The target is thioredoxin from Pezizomycotina, and the binder is a minibinder of 66 residues.

Target sequence: MASSGVHNLQAHNSKADFDSARAETGTLMVVDFFATWCGPCKAIAPQVVKMSSTYPSARFYKIDVDEVPEVAQELSIRAMPTFVLFKDGQEVATVVGANPTALEAAIKQHV
Starting binder sequence: ESRAERFYRRFEREAYEAVDEAKDEEEYMRLQEEVLEEAPESPEESEEMYKKYAQWIWRQELRRRQ

The structures here are predicted, and every verdict on binding is computed from those predictions rather than measured in a laboratory.

The first round makes a single mutation, L62M, on helix 3 of the binder. It is predicted to be tolerated, with binding about the same as before, so the starting design remains the best design so far. Neither the old leucine nor the new methionine has a steady contact with the target. The mutation swaps one uncharged, hydrophobic side chain for another of similar size, away from the interface, which probably explains why so little changes.

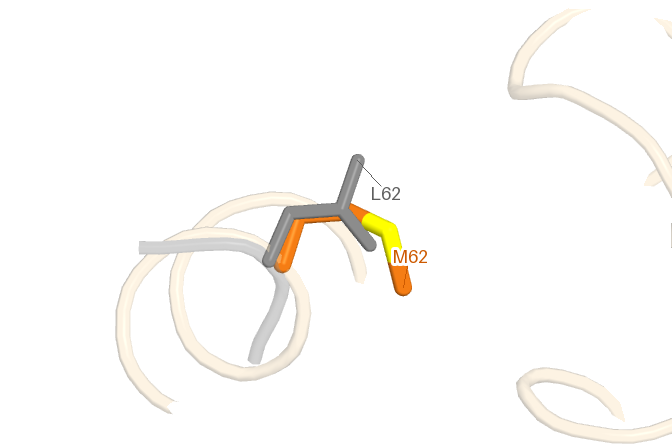
Close-up of L62M, with the old side chain in gray and the new one in orange; target residues are blue in these close-ups, but none is close enough to be drawn here. Here and below, any dashes link polar atoms that lie close in one sampled model; a bond that most other predictions lack is treated as absent in the text.

The second round tests M49I, also on helix 3. This mutation is predicted to weaken binding greatly, and the starting design is kept. In that design, the binder's M49 lies against the target's W37, part of the Trp-Cys-Gly-Pro-Cys motif that thioredoxins use for redox chemistry. The isoleucine that replaces it has no reliably predicted position at the interface. Both side chains are hydrophobic, so greasiness alone does not seem to be enough here. Perhaps the longer, unbranched methionine suits the broad face of W37 better.

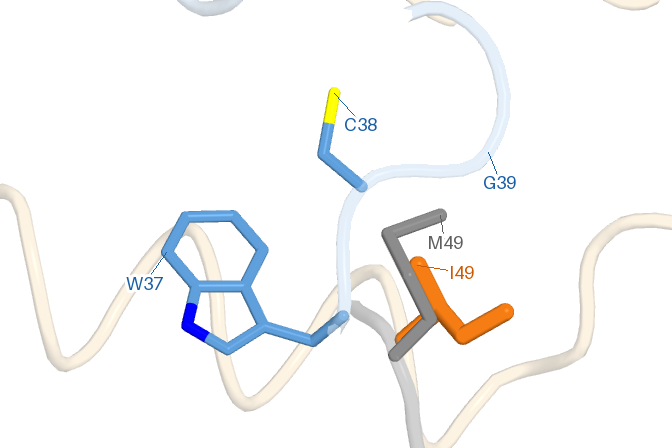
Close-up of M49I beside the target's W37, C38 and G39.

The next round combines Y8E + E44M + R64Q, which fall on helix 1, a loop and helix 3 of the binder. Together they are predicted to impair binding, and the starting design stays in place. Before the change, the binder's Y8 touches the target's P40 and its side chain hydrogen-bonds to the backbone of M80. E44 makes only slight contact with G39 and A43, and R64 only grazes R78. None of the three new side chains is placed with confidence. Y8E trades an aromatic ring for a charged group next to a proline, which may contribute to the loss, but the three mutations are not tested separately and the blame cannot be assigned.

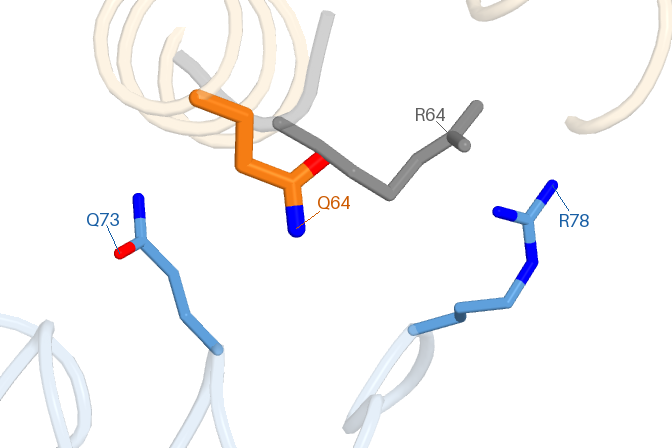
Close-up of R64Q, one of the three mutations in this round, with the target's Q73 and R78.

K52Y, on helix 3, comes next. It is predicted to be tolerated, scoring about level with the starting design, which is retained. The binder's K52 rests against the target's W37, and the tyrosine that replaces it does the same. A lysine's long carbon chain and a tyrosine's ring can both cover an aromatic surface, so the contact probably survives the exchange of a charged side chain for an uncharged one.

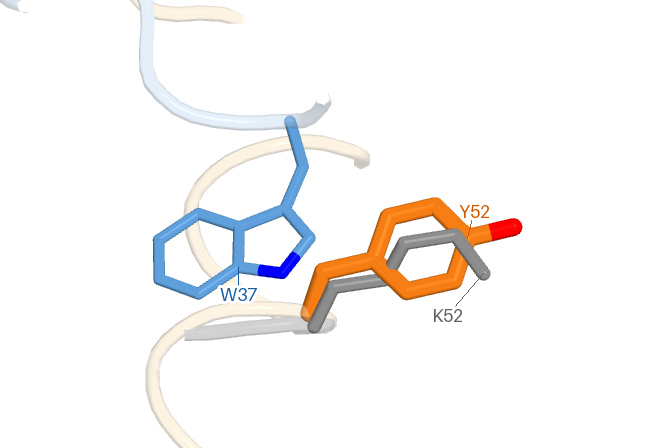
Close-up of K52Y beside the target's W37.

The following round makes the mutation Q32I on helix 2. It is predicted to strengthen binding by a large margin, and the design carrying I32 becomes the best design so far. Neither glutamine nor isoleucine at this position has a steady contact with the target. The one recorded gain lies elsewhere: the side chain of the binder's Y53 now hydrogen-bonds to the backbone of the target's M80. How a change on helix 2 would bring that about is not visible in the contacts, and they do not account for the size of the effect.

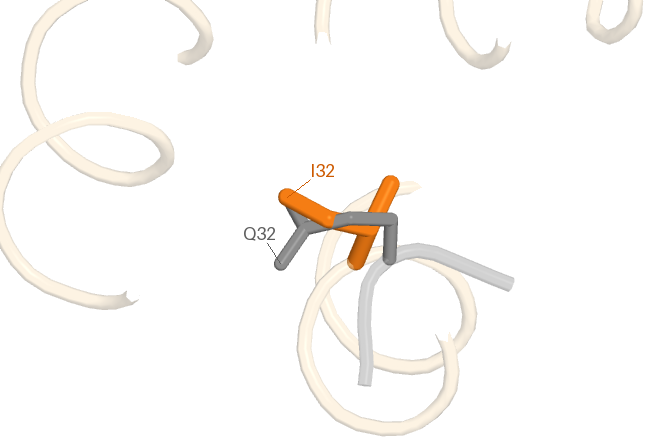
Close-up of Q32I; no target residue is close enough to be drawn.

With I32 in place, a round joins E12I + E44Y + Y53L, on helix 1, the loop and helix 3. The combination is predicted to weaken binding, so the Q32I design is kept. At position 12, a glutamate that only brushes the target's A79 and M80 becomes an isoleucine resting firmly against A79. At position 44, glutamate and tyrosine alike make only slight contact with G39. At position 53, tyrosine touches W37 and M80 and hydrogen-bonds to the M80 backbone, while leucine keeps only W37. The binder's W56 gains contact with I77, but its R63 loses Q73. The shrinking contact at position 53 is a plausible cause, though the three mutations cannot be told apart here.

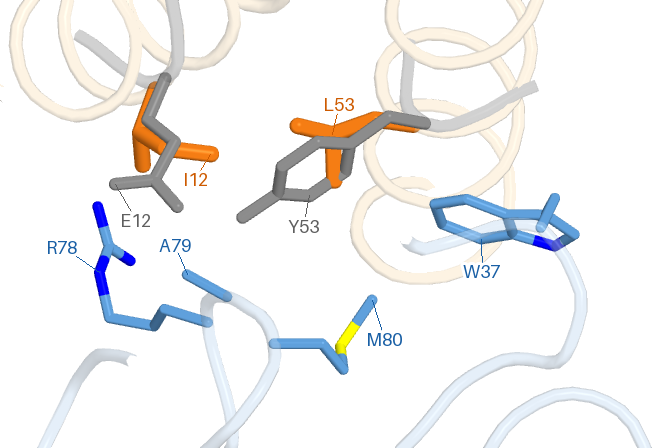
Close-up of Y53L and E12I with the target's W37, R78, A79 and M80.

E61K, on helix 3, is the next mutation. It is computed to be unfavorable, and the Q32I design remains the best design so far. The binder's E61 forms a salt bridge with the target's R78, negative against positive. Lysine carries the same positive charge as R78 and has no steady contact with the target. The lost attraction between opposite charges is the likely reason for the weaker prediction.

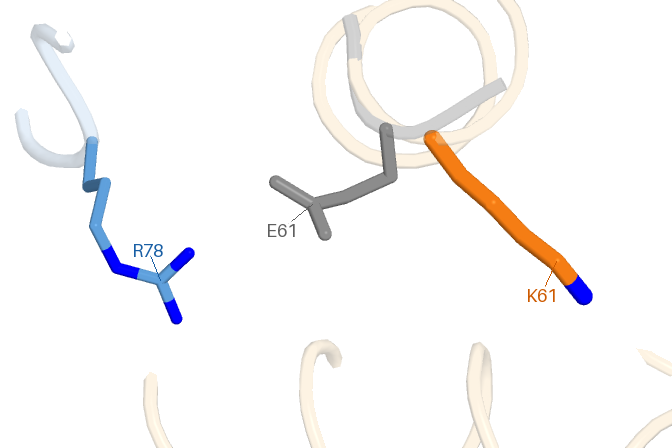
Close-up of E61K beside the target's R78.

Another round takes R9L, on helix 1. This mutation is predicted to be highly damaging, and it is not carried forward. Neither the arginine nor the leucine has a steady contact with the target, and the only recorded change is a small gain, with the binder's Q60 now resting against Q73. The contacts therefore offer no explanation. The lesson is a cautious one: a residue outside the interface can still matter a great deal to the prediction.

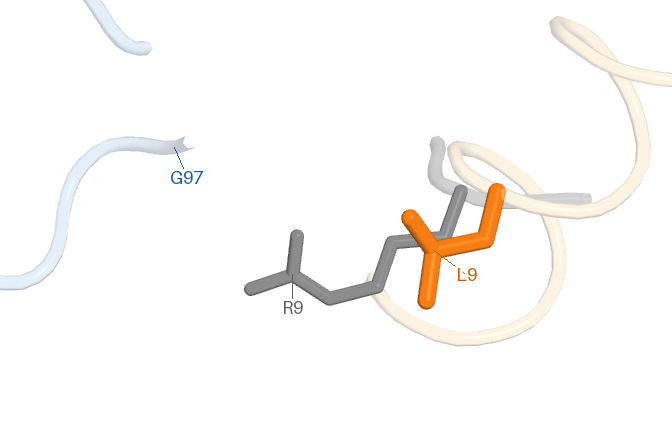
Close-up of R9L, with the target's G97 drawn.

E45Y then changes a loop residue just before helix 3. It is predicted to improve binding, and the design with both I32 and Y45 becomes the best design so far. The binder's residue 45 lies against the target's P40 before and after the mutation, so the partner is unchanged while the chemistry differs. An aromatic ring is generally better company for a nonpolar proline than a charged carboxylate is, which probably accounts for the gain. The neighboring E44 also settles against G39.

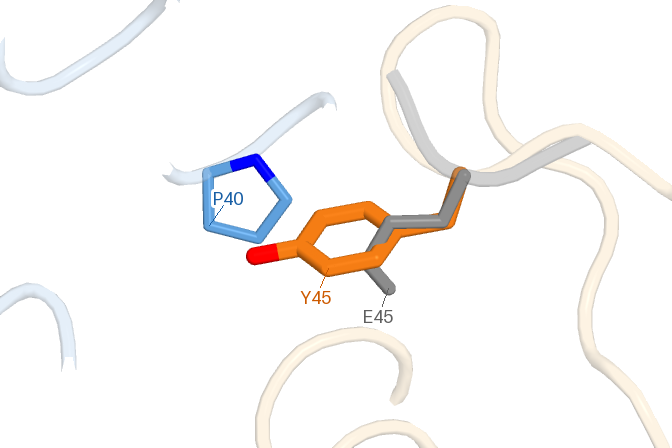
Close-up of E45Y beside the target's P40.

W56Y, on helix 3, is tried on this updated design. It scores far below the best design so far, which is left unchanged. The binder's W56 is the broadest contact in the interface, touching the target's W37, V65, R78 and M80. Tyrosine keeps W37, V65 and M80 and adds a hydrogen bond from its side chain to the backbone of I77, but it loses R78. Tyrosine is aromatic too, only smaller, so the lost surface may outweigh the new hydrogen bond in this version of the binder.

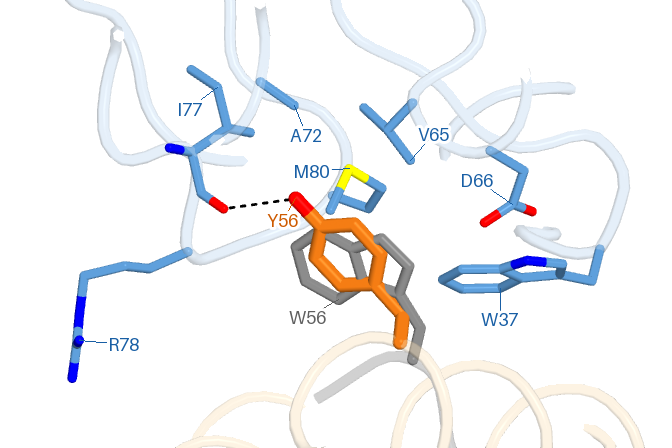
Close-up of W56Y with the target's W37, V65, D66, A72, I77, R78 and M80.

The next mutation returns to position 61 with E61D. It is predicted to impair binding, and E61 is kept. Aspartate has the same negative charge as glutamate but a shorter side chain, and the salt bridge to the target's R78 disappears. Taken with E61K, this suggests that charge alone is not sufficient: in this version of the binder, the side chain probably also has to be long enough to reach the arginine.

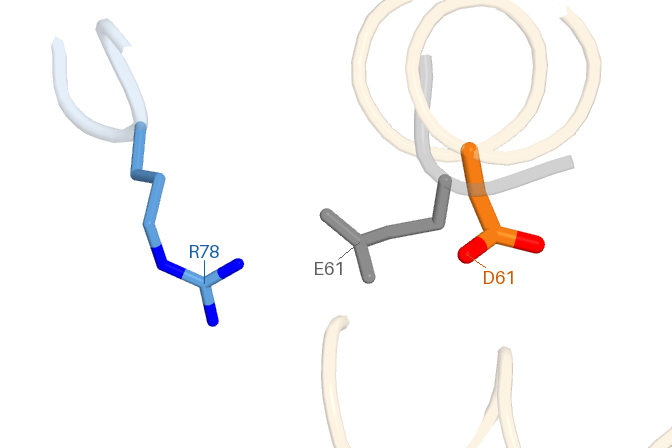
Close-up of E61D beside the target's R78.

The next round joins E12I + E44V + Y53M on the design carrying I32 and Y45. The trio is predicted to be advantageous, and all three mutations are carried forward into a new best design so far. I12 again rests against the target's A79, where the glutamate made only slight contact. V44 touches G39, P40 and A43, while E44 reached only G39. M53 keeps the contacts of Y53 with W37 and M80 but gives up the hydrogen bond to the M80 backbone. There are losses elsewhere too: Y8 no longer rests against P40, and E61 no longer forms its salt bridge with R78, although R64 also moves away from that like-charged arginine.

An earlier trio had the same E12I but paired it with Y44 and L53, and was predicted to do worse. E12I is therefore unlikely to have been what sank that trio, although the two were tested on different designs. More hydrophobic contact with small, nonpolar target residues is a reasonable explanation for the present gain, but the credit belongs to the three mutations together.

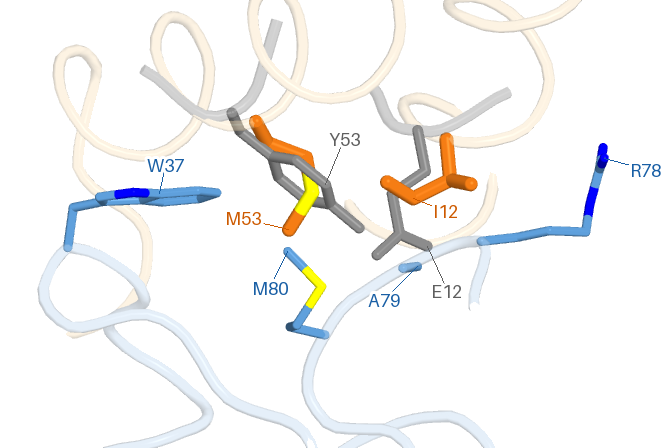
Close-up of Y53M and E12I with the target's W37, R78, A79 and M80.

Y8F, on helix 1, is tested next. It is predicted to be tolerated, with binding about equal, and Y8 stays. The tyrosine's side chain hydrogen-bonds to the backbone of the target's M80. Phenylalanine lacks the hydroxyl group, loses that bond and only brushes M80, while the binder's M53 gains contact with A79. The hydrogen bond seems to be worth little here, perhaps because the aromatic ring is retained and M53 compensates.

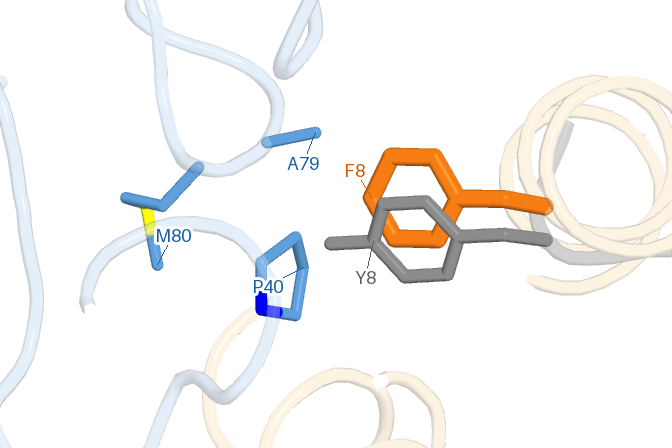
Close-up of Y8F with the target's P40, A79 and M80.

Position 56 comes up again, this time with W56D. The mutation is predicted to weaken binding severely, and W56 is retained. In the current best design, the tryptophan touches the target's W37, V65, I77, R78 and M80. The aspartate is not placed reliably against any of them. A small, charged side chain is a poor substitute for a large aromatic one on a mostly hydrophobic surface, and that is the likely cause.

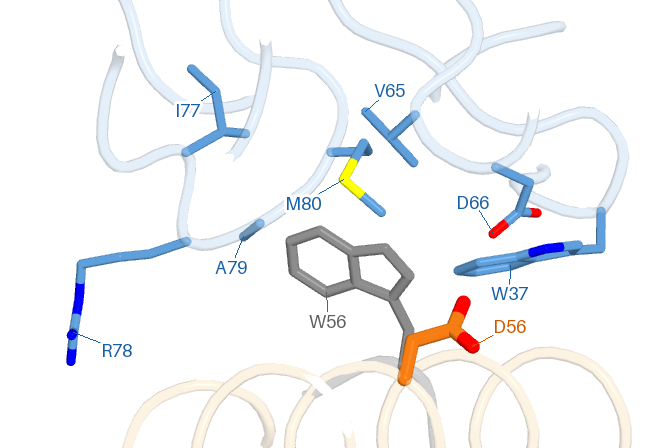
Close-up of W56D, with the variant laid onto the earlier design's pose, and the target's W37, V65, D66, I77, R78, A79 and M80.

W56Y is then repeated, now on the design that also carries I12, V44 and M53. This time it is computed to be neutral, about level with the best design so far, which does not change. Tyrosine keeps W37, V65, I77 and M80, loses R78 and hydrogen-bonds to the backbone of I77. Around it, M53 gains contact with A79, and the side chain of Q60 also hydrogen-bonds to the I77 backbone. The same mutation was strongly unfavorable before, so its effect depends on its surroundings. The extra contacts from neighboring residues may be what cushions the loss of size here.

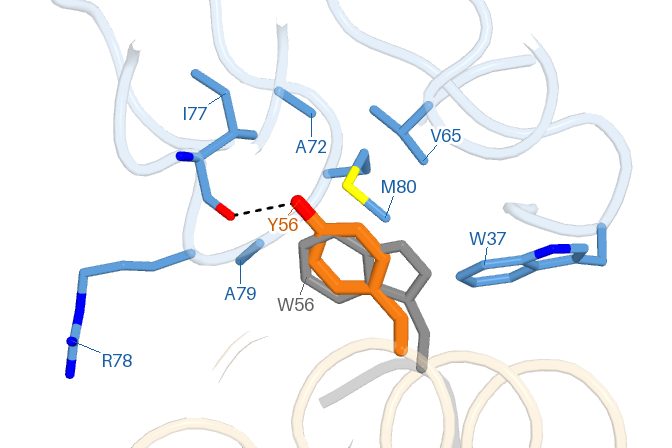
Close-up of W56Y on the updated design, with the target's W37, V65, A72, I77, R78, A79 and M80.

The next round brings together Y8I + Y45E + R63Y, on helix 1, the loop and helix 3. The combination scores far below the best design so far and is set aside. I8 loses the hydrogen bond to M80 and only grazes P40. E45 still touches P40, along with G39, and Y63 rests against Q73 just as R63 did. The salt bridge between the binder's E61 and the target's R78 returns, but I12 lets go of A79, and V44 loses G39 and P40. Losing those hydrophobic contacts probably costs more than the salt bridge repays, although no single mutation can be held responsible.

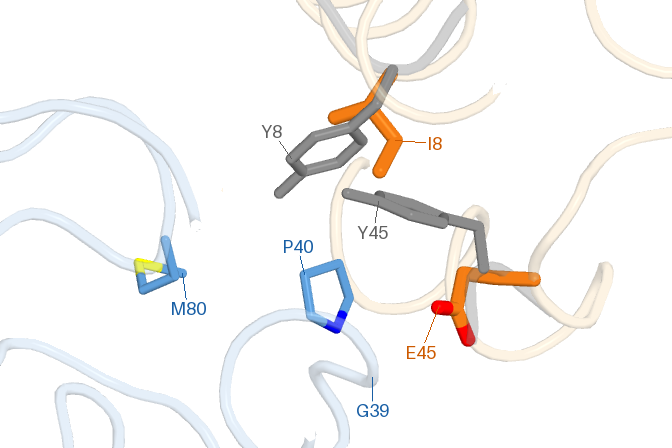
Close-up of Y45E and Y8I with the target's G39, P40 and M80.

W56I puts a branched aliphatic side chain at position 56. It is predicted to be strongly damaging, and W56 remains. Isoleucine keeps only the contact with the target's W37. M53 picks up R78 and A79, and Y8 picks up A79, but Y16 loses its hydrogen bond to the R78 backbone. Isoleucine is hydrophobic but much smaller than tryptophan and has no ring, so it probably leaves too much of this surface uncovered.

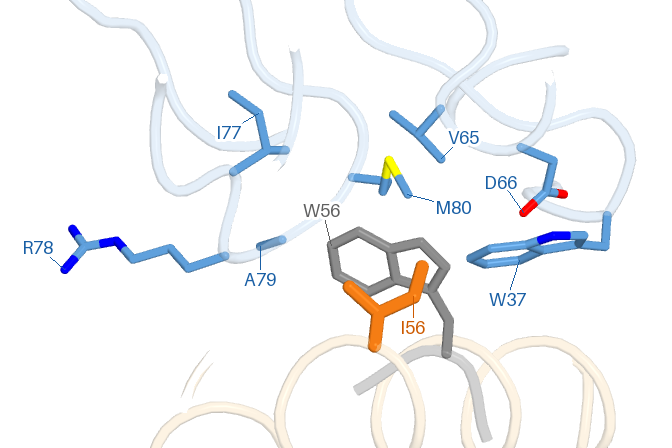
Close-up of W56I with the target's W37, V65, D66, I77, R78, A79 and M80.

Another round combines Y16R + K52E + Q60M, one mutation on helix 1 and two on helix 3. Together they are predicted to weaken binding, and none is carried forward. The binder's Y16 touches the target's R78 and hydrogen-bonds to its backbone; R16 still touches R78 but sets a positive charge beside a positive charge. E52 stays against W37, as K52 did. M60 gives up the hydrogen bond to Q73 that Q60 makes, yet reaches P69, A72 and Q73. R59 also gains a salt bridge with D66, and R63 gains contact with P69, while R64 comes close to the like-charged R78. The crowding of positive charge around R78 may outweigh these gains, but the mutations are not separated.

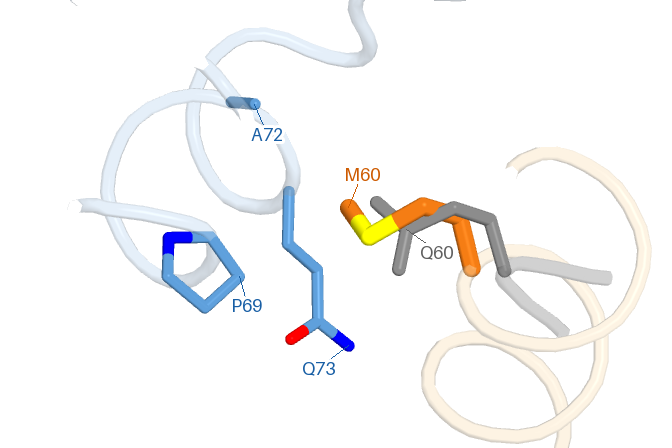
Close-up of Q60M with the target's P69, A72 and Q73.

The overall best is therefore the design carrying E12I, Q32I, E44V, E45Y and Y53M, which is predicted to bind far more strongly than the starting design.

Final binder sequence: ESRAERFYRRFIREAYEAVDEAKDEEEYMRLIEEVLEEAPESPVYSEEMYKKMAQWIWRQELRRRQ

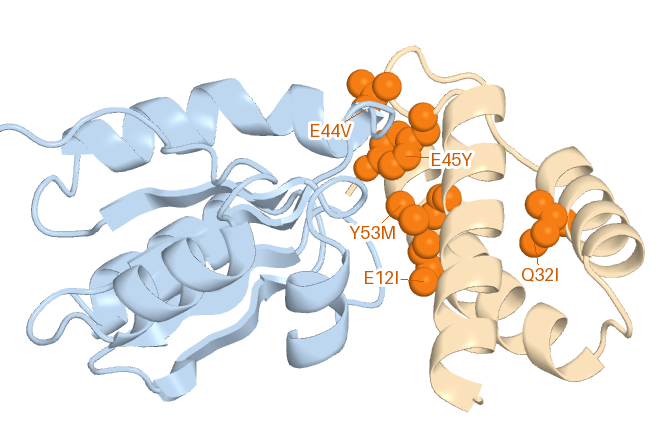
The whole final complex, with the target in pale blue, the binder in pale orange and the side chains that differ from the start shown as orange spheres.

What the predictions favor for this target is a largely hydrophobic binder surface laid over W37, P40, A79 and M80, with a few polar contacts at its edges. Helix 3 of the binder carries most of it. Position 56 calls for a large aromatic side chain: tryptophan is the safest choice, tyrosine is acceptable only in the later design, and isoleucine and aspartate are both strongly disfavored. Position 49 favors methionine over isoleucine against W37. Position 52 is more forgiving, since lysine and tyrosine perform alike there.

Around P40 and its neighbors, tyrosine at position 45 is favored over glutamate. Valine at 44, isoleucine at 12 and methionine at 53 are favored as a set, and their separate shares are unknown. At position 8, tyrosine and phenylalanine are equally acceptable, while glutamate and isoleucine appear only in combinations that do worse.

R78 asks for care with charge. A glutamate at position 61 is preferred to lysine or aspartate while its salt bridge is present, yet the best design does without that bridge, so it is helpful rather than essential. Extra positive charge near R78 is best avoided, although the evidence from position 16 comes from a combination.

Finally, residues that do not touch the target deserve attention too. Isoleucine at position 32 and arginine at position 9 are both strongly favored for reasons the contacts do not reveal, whereas position 62 accepts leucine or methionine. It is also worth retesting a mutation after its neighbors change, as position 56 shows.